User: The target is the DUF4274 domain-containing protein from Pseudomonas.

Target sequence: MEEPDLTPLILDVIREHLESATPADWHAYADGSNYSDNQPGLKWLLDQPSLEVATALTIYWNLGAAWYVAFEHVEQVDDAETFEMLRLIETRVQNGFYQGRSIWFDPMQSESARPDDYPDQPVNRPVPPAMLQVVNGTEYYDQELVQSEYDDGLPLHVSQRIHDLFDSL

Starting nanobody: DVQLQASGGGSVQAGGSLRLSCVASQNISPEYQNGWYRQVPGSQRERVALIVLKFTKYAGSVEGRFTISRDNAKNSIYLQMNNLKPEDSAVYYCRAQHEREYWGQGTQVTVSS

Structure prediction before any mutation:
């Protein structure tokens, strides 16, 4: 007797949240995600032209861009998918694909991943200058407040809906 | 098809700990619904723990004592079992589900008082 597959239901809850969420909610999701486990939601965000540049830069550095400066070609890396995601983000930031600029962000002041995280890494391919920009938005991300109102980047009420799916078993 | 290999069972005194491992034959995505189940001969298989993406759920009888986790780089699912009790004695099976379900062969856990 087969148990119900919760995965599509959980992904639907997450997608419903993201589709109706604010730029601040998207930024909290990007900052709070486990980058090993949340790739479908992060990839969906990266496809949105309305995504904040600050949020795209947050995803970029949290994917480990500071480590990847040692590599010019995908054949040199173990994780080709992450490598290709980093290049996609670079292209989209450089081409102005992401339209939102309300959130302030400085990669060198991030409490998460930073461009200088790997000071001994050889720089065989420097990141494009656009990835190092300071985004001069007027809205500031408050990591302490987000940690109290979000569970790994999801609002508490969304996290509770997922918990309720498990309780229905 | 995905093949699952369970290991880490054994005999332990009550109050002890064991860590079960389940290795998949190919990359399992974080979207898999993964779990650990246990069965005593003559009884129905009982769900012990589930993990989907980062979200977890436990049977009430093991909550606070058992922890399920996943290492995507190693294609592995784990069950850390602490403060073991004789009633935890069973064959433990791992499961992975994405469109279809796959089961490990089981690993025996025996807890003596």
């Amino acid at each position: 007797m087969e148990e119900p597959d919760l995965t599509p239901l959980i992904l639907d809850v997450i997608r419903e949240h993201l589709e109706s969420a604010t730029p601040a909610d998207w930024h909290a999701y990007a900052d709070g995600s486990n980058y090993s486990d949340n790739q479908p939601g992060l990839k969906w965000l990266l496809d949105q032209p309305s995504l904040e540049v600050a949020t795209a830069l947050t995803i970029y550095w949290n994917l480990g861009a500071a480590w990847y400066v040692a590599f010019e070609h995908v054949e040199q890396v173990d994780d080709a998918e992450t490598f290709e995601m980093l290049r996609l983000i670079e292209t989209r930031v450089q081409n102005g694909f992401y339209q939102g600029r309300s959130i302030w962000f400085d990669p060198m002041q991030s409490e998460s991943a930073r461009p200088d995280d790997y000071p001994d890494q050889p720089v065989n391919r420097p990141v494009p200058p656009a990835m190092l920009q300071v985004v001069n938005g007027t809205e500031y991300y408050d990591q302490e407040l987000v940690q109290s109102e979000y569970d790994d980047g999801l609002p508490l009420h969304v996290s509770q809906r997922i918990h309720d799916l498990f309780d229905s078993l | 098809d995905v093949q699952l290999q369970a290991s880490g069972g054994g005999s332990v005194q009550a109050g002890g700990s064991l860590r079960l491992s389940c290795v998949a034959s190919q990359n399992i995505s974080p979207e898999y619904q993964n779990g650990w189940y246990r069965q005593v001969p003559g009884s129905q298989r009982e769900r012990v723990a589930l993990i989907v993406l980062k979200f977890t759920k436990y049977a009430g009888s093991v909550e606070g004592r058992f922890t399920i986790s996943r290492d995507n780089a190693k294609n592995s699912i784990y069950l850390q079992m602490n403060n073991l009790k004789p009633e935890d004695s069973a064959v433990y099976y791992c499961r992975a589900q994405h469109e279809r379900e796959y089961w490990g062969q089981g690993t025996q856990v025996t807890v003596s008082s």

All structures and binding outcomes here are computed predictions, not laboratory measurements.

The first trial puts K57L into the binder, numbering each chain sequentially. What happens to binding?

Advisor: Predicted binding stays about the same, so the starting design remains the reference. In CDR2, K57 rests against target F166, hydrogen-bonds to its backbone and forms a salt bridge with target D167. Leucine keeps only the packing, while binder L50 also reaches F166. The added nonpolar contact may offset the lost polar ones.

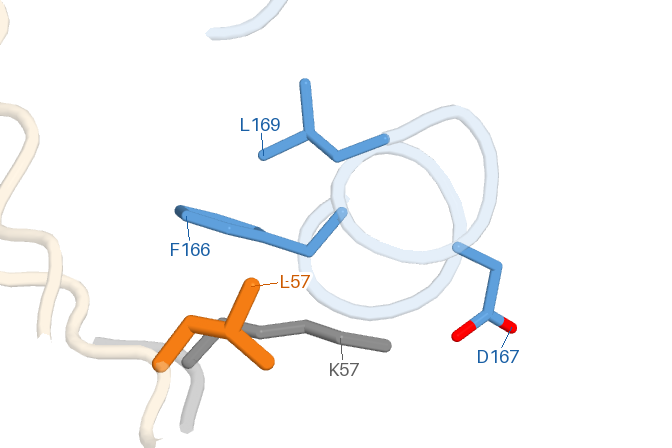
K57L beside target F166, D167 and L169, with the old side chain gray, the new one orange and target residues blue. These views use one predicted model apiece and draw its polar contacts as dashes; the text goes by what most predictions agree on, which may be fewer bonds.

User: How does the K54H variant bind compared with the reference?

Advisor: It is predicted to bind far more tightly and becomes the reference. K54, in CDR2, forms a salt bridge with target D152. Histidine instead hydrogen-bonds to both D152 and target D37, adds a backbone hydrogen bond to D37 and lies against target N34. Its compact ring, with two nitrogens, probably suits the space between these aspartates.

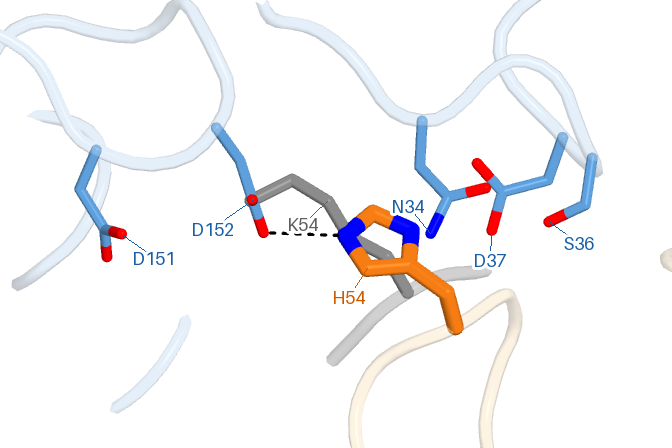
K54H among target N34, D37 and D152.

User: Does V52W give better affinity than the reference has?

Advisor: No, predicted affinity is far poorer, and valine stays. V52, in CDR2, nestles among target L6, T7, I10 and F166. With tryptophan, no reliable bound arrangement emerges. A likely reason is that the bulky indole cannot fit a mostly nonpolar space that valine already fills.

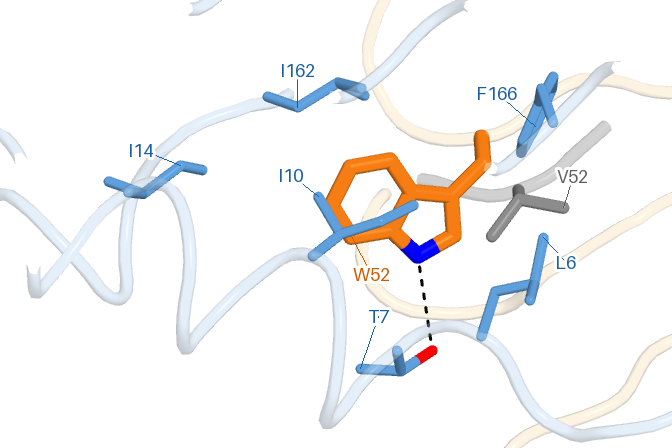
V52W with target L6, T7, I10 and F166.

User: Suppose E31L, N34M, K57A and E99G enter the binder together. What happens to binding?

Advisor: Predicted binding increases, and all four mutations join the reference. In CDR1, L31 keeps the backbone hydrogen bond to target T7 and adds packing against it, while binder position 34 has no lasting target contact before or after. A57 still touches target F166 but loses lysine's hydrogen bond. In CDR3, G99 only grazes target E2 and D5, as E99 does. Removing two glutamates near an acidic target may ease repulsion, but no single mutation can take the credit.

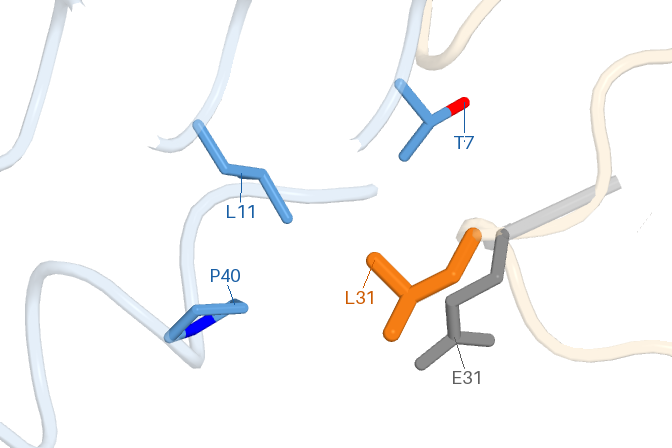
E31L near target T7, L11 and P40.

User: Describe how the H54G variant compares with the reference.

Advisor: It is expected to bind far more weakly, so H54 stays. Glycine merely brushes target D37, giving up the hydrogen bonds to D37 and D152 and the contact with target N34. Neighboring binder L53 also loses D37. With no side chain, nothing appears to span this acidic patch.

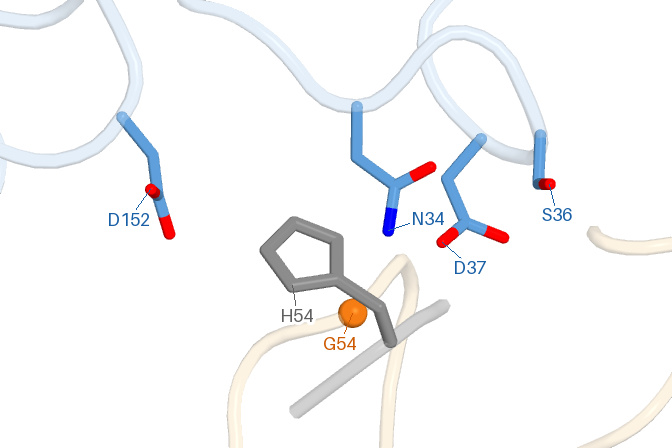
H54G beside target N34, D37 and D152.

User: Does Q97L improve on the reference's affinity?

Advisor: Yes, modelled affinity is better, and L97 is carried forward. Q97, in CDR3, touches target D5 and hydrogen-bonds to the backbone of target E3. Leucine keeps the D5 contact and loses the hydrogen bond, so the contacts do not explain the gain.

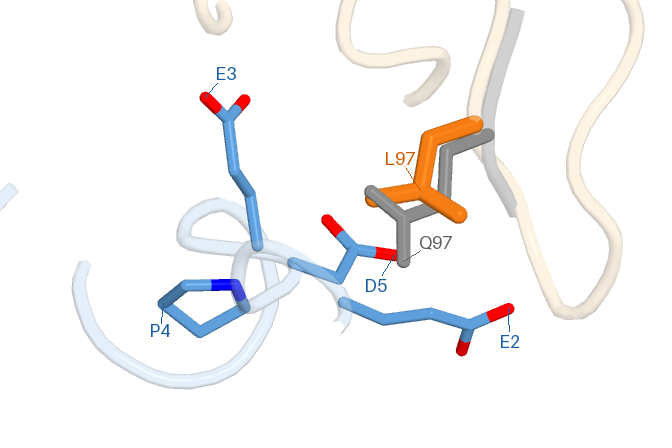
Q97L alongside target E2, E3, P4 and D5.

User: What happens to binding if F55H is introduced?

Advisor: Computed binding stays roughly level, and the reference keeps F55. This CDR2 phenylalanine lies against target I10, I162 and F166. Histidine holds on to I162 and F166 but not I10, suggesting that a smaller, more polar ring can do much of the same job.

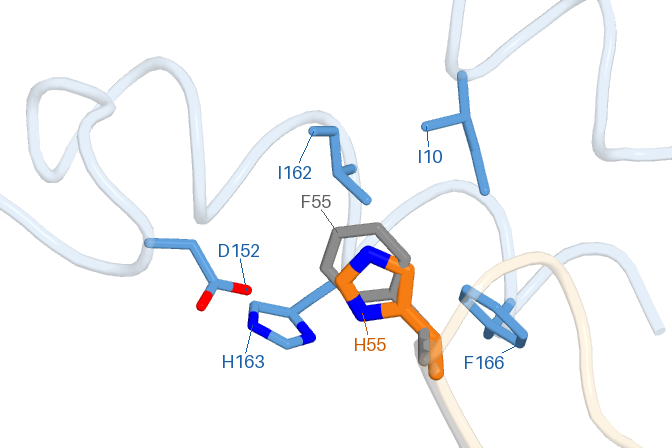
F55H with target I10, I162 and F166.

User: How does the H54S variant bind relative to the reference?

Advisor: It is predicted to bind more weakly and is set aside. Serine preserves histidine's hydrogen bonds to target D37 and its contact with target N34, but no longer reaches target D152. Binder P30 loses its D37 contact too. The short hydroxyl side chain seems able to serve only one aspartate.

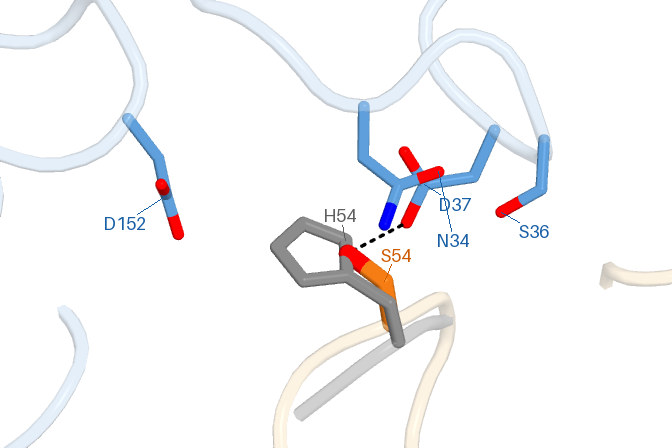
H54S near target N34, D37 and D152.

User: Do P30I, L31R, L50H and L53E together give better affinity?

Advisor: No, expected affinity is far poorer, and the reference stands. There, P30 touches target D37, L31 meets T7, L50 meets F166, and L53 lies against T7, I10 and D37. The variant cannot be placed on the target with confidence. Making three contacting leucines polar or charged could spoil the packing, and E53 might repel D37, but this trial does not separate those effects.

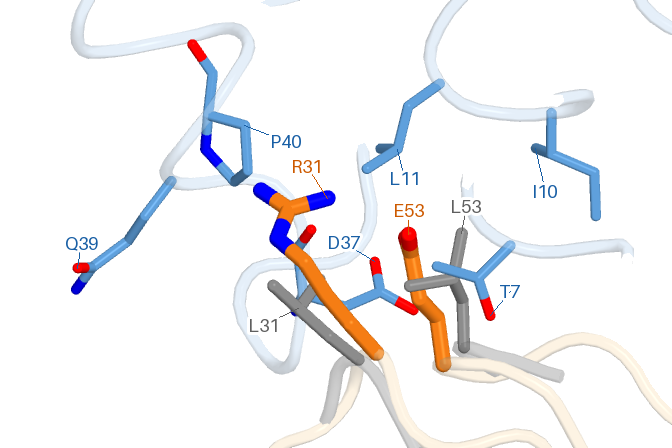
L53E and L31R near target T7, I10, L11 and D37, with the variant laid onto the reference's pose.

User: If the mutation is H54T, what happens to binding?

Advisor: Predicted binding falls sharply, so histidine remains. Threonine retains the contact with target N34 and the hydrogen bonds to target D37, but loses target D152, and binder P30 again parts from D37. This supports the idea that reaching both aspartates matters, although the contacts do not explain why threonine fares worse than serine.

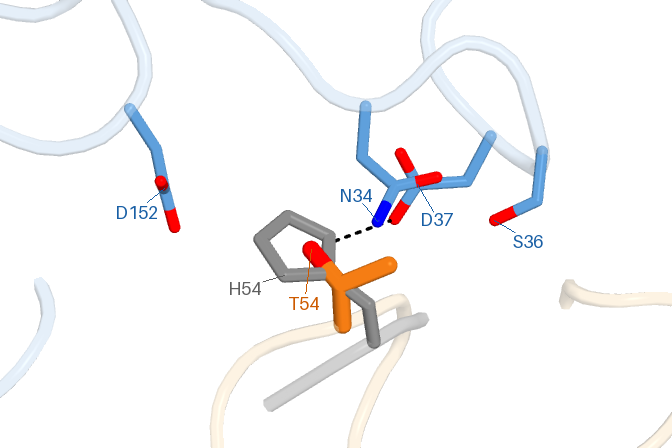
H54T among target N34, D37 and D152.

User: Describe how a binder with P30G, M34V, H54G and A57S compares with the reference.

Advisor: It binds far more weakly in the predictions, and none of these mutations is kept. G30 loses proline's contact with target D37, and G54 retains only a backbone hydrogen bond to that residue. S57 touches target F166 as alanine does, and binder position 34 still makes no lasting contact. Binder L31 also lets go of target T7. Since H54G is very damaging alone, it probably contributes, though the others may add to the loss.

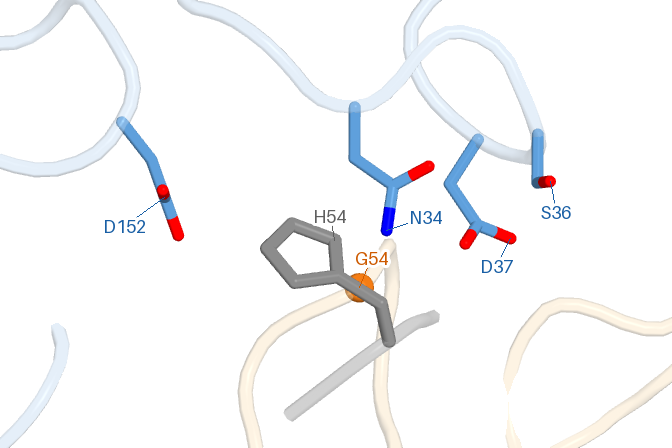
H54G in the combined variant, with target N34, D37 and D152.

User: Does P30T give the binder better affinity?

Advisor: No, computed affinity is about equal, so the reference keeps P30. Threonine leans on target D37 just as this CDR1 proline does, although neighboring binder L31 loses its packing against target T7. Proline's rigid ring does not appear essential here.

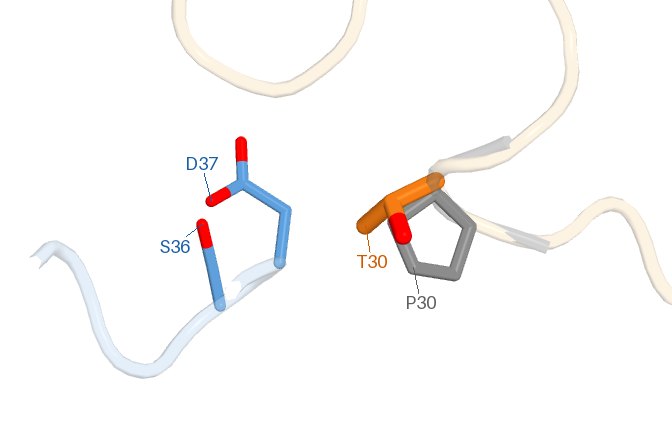
P30T next to target S36 and D37.

User: What happens to binding with L50R, F55M, A57F and E101I?

Advisor: Predicted binding drops steeply, leaving the reference unchanged. Its L50, F55 and A57 all touch target F166, with F55 also reaching I10 and I162, while binder E101 sits near the like-charged target E2. The variant has no dependable bound model. Adding charge and bulk around F166 may outweigh any relief from removing E101, but the individual effects are unknown.

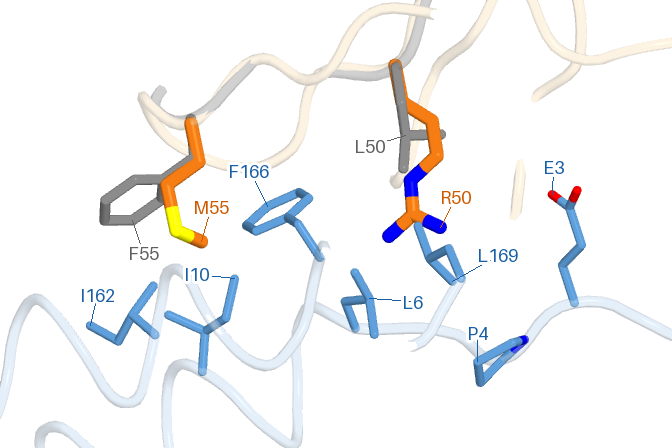
F55M and L50R near target L6, I10, I162 and F166, with the variant superimposed on the reference's pose.

User: How does the Q33L variant bind compared with the reference?

Advisor: It is modelled to bind far more weakly, so Q33 stays. This CDR1 glutamine hydrogen-bonds to the backbone of target P4 and L6. Leucine touches L6, but its side chain cannot form those bonds. Binder V52 also loses target L6 and I10, and binder L53 loses T7. New contacts, including binder L31 with target L11, apparently fail to compensate. The amide probably holds this stretch of target in position against CDR2.

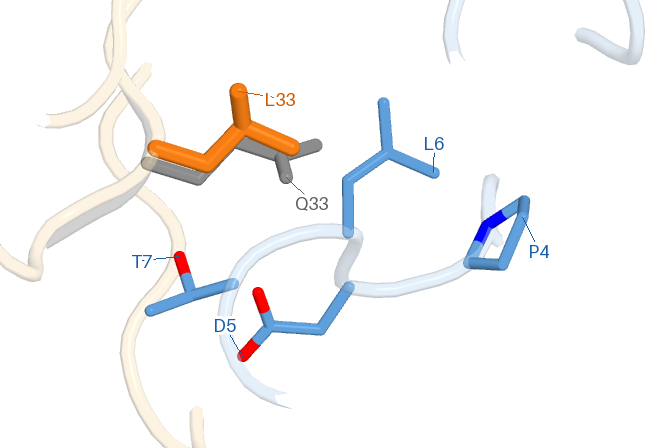
Q33L alongside target P4, D5, L6 and T7.

User: Do P30R, L31F, V52W and E101K give better affinity than the reference has?

Advisor: No, predicted affinity is far poorer, and the reference is retained. Its P30 and L31 meet target D37 and T7, V52 sits among target L6, T7, I10 and F166, and E101 lies near target E2. No trustworthy placement emerges for the variant, so its contacts are unknown. V52W has the same effect alone in an earlier design and could be enough here, which leaves the other mutations unjudged.

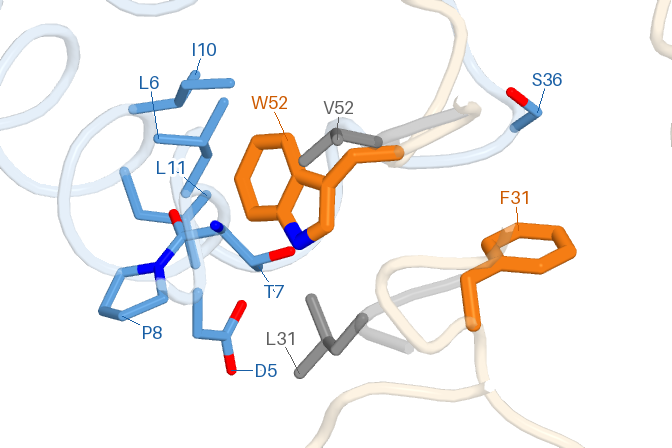
V52W and L31F near target L6, T7, I10 and L11, with the variant overlaid on the reference's pose.

User: Which design is best overall?

Advisor: The binder carrying E31L, N34M, K54H, K57A, Q97L and E99G, which is predicted to bind far better than the starting nanobody.

Its sequence: DVQLQASGGGSVQAGGSLRLSCVASQNISPLYQMGWYRQVPGSQRERVALIVLHFTAYAGSVEGRFTISRDNAKNSIYLQMNNLKPEDSAVYYCRALHGREYWGQGTQVTVSS

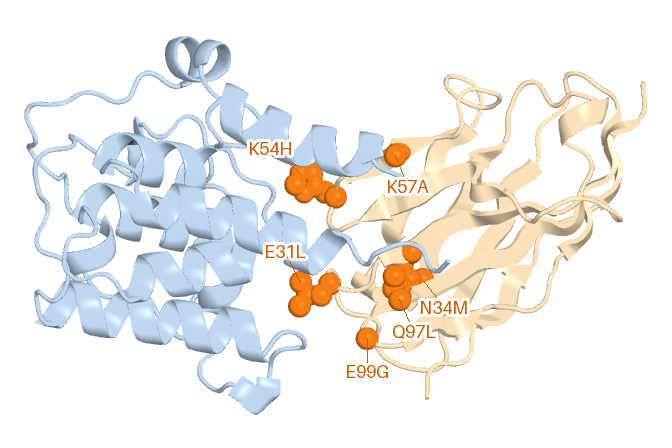
The whole final complex, with the target pale blue, the binder pale orange and side chains that differ from the start as orange spheres.

User: What does this target want from a binder?

Advisor: The predictions favor specific polar contacts around a closely fitted nonpolar patch. The clearest preferences are histidine at binder position 54, linking target D37 and D152, and glutamine at 33, bonding to the target backbone at P4 and L6.

Binder L50, V52, L53 and F55 cover the patch formed by target L6, T7, I10, I162 and F166. The predictions favor a small nonpolar side chain at 52, accept either phenylalanine or histidine at 55, and prefer leucine to glutamine at 97. Position 30 tolerates threonine, and 57 does not need its positive charge. Binder Y37, R47 and R95 engage target E3 through hydrogen bonding or salt bridges, though no trial tests them.

The predictions argue against lysine, glycine, serine or threonine at 54, leucine at 33 and tryptophan at 52. They also disfavor charged replacements for the leucines at 31, 50 and 53, though less certainly, because those appear only alongside other mutations.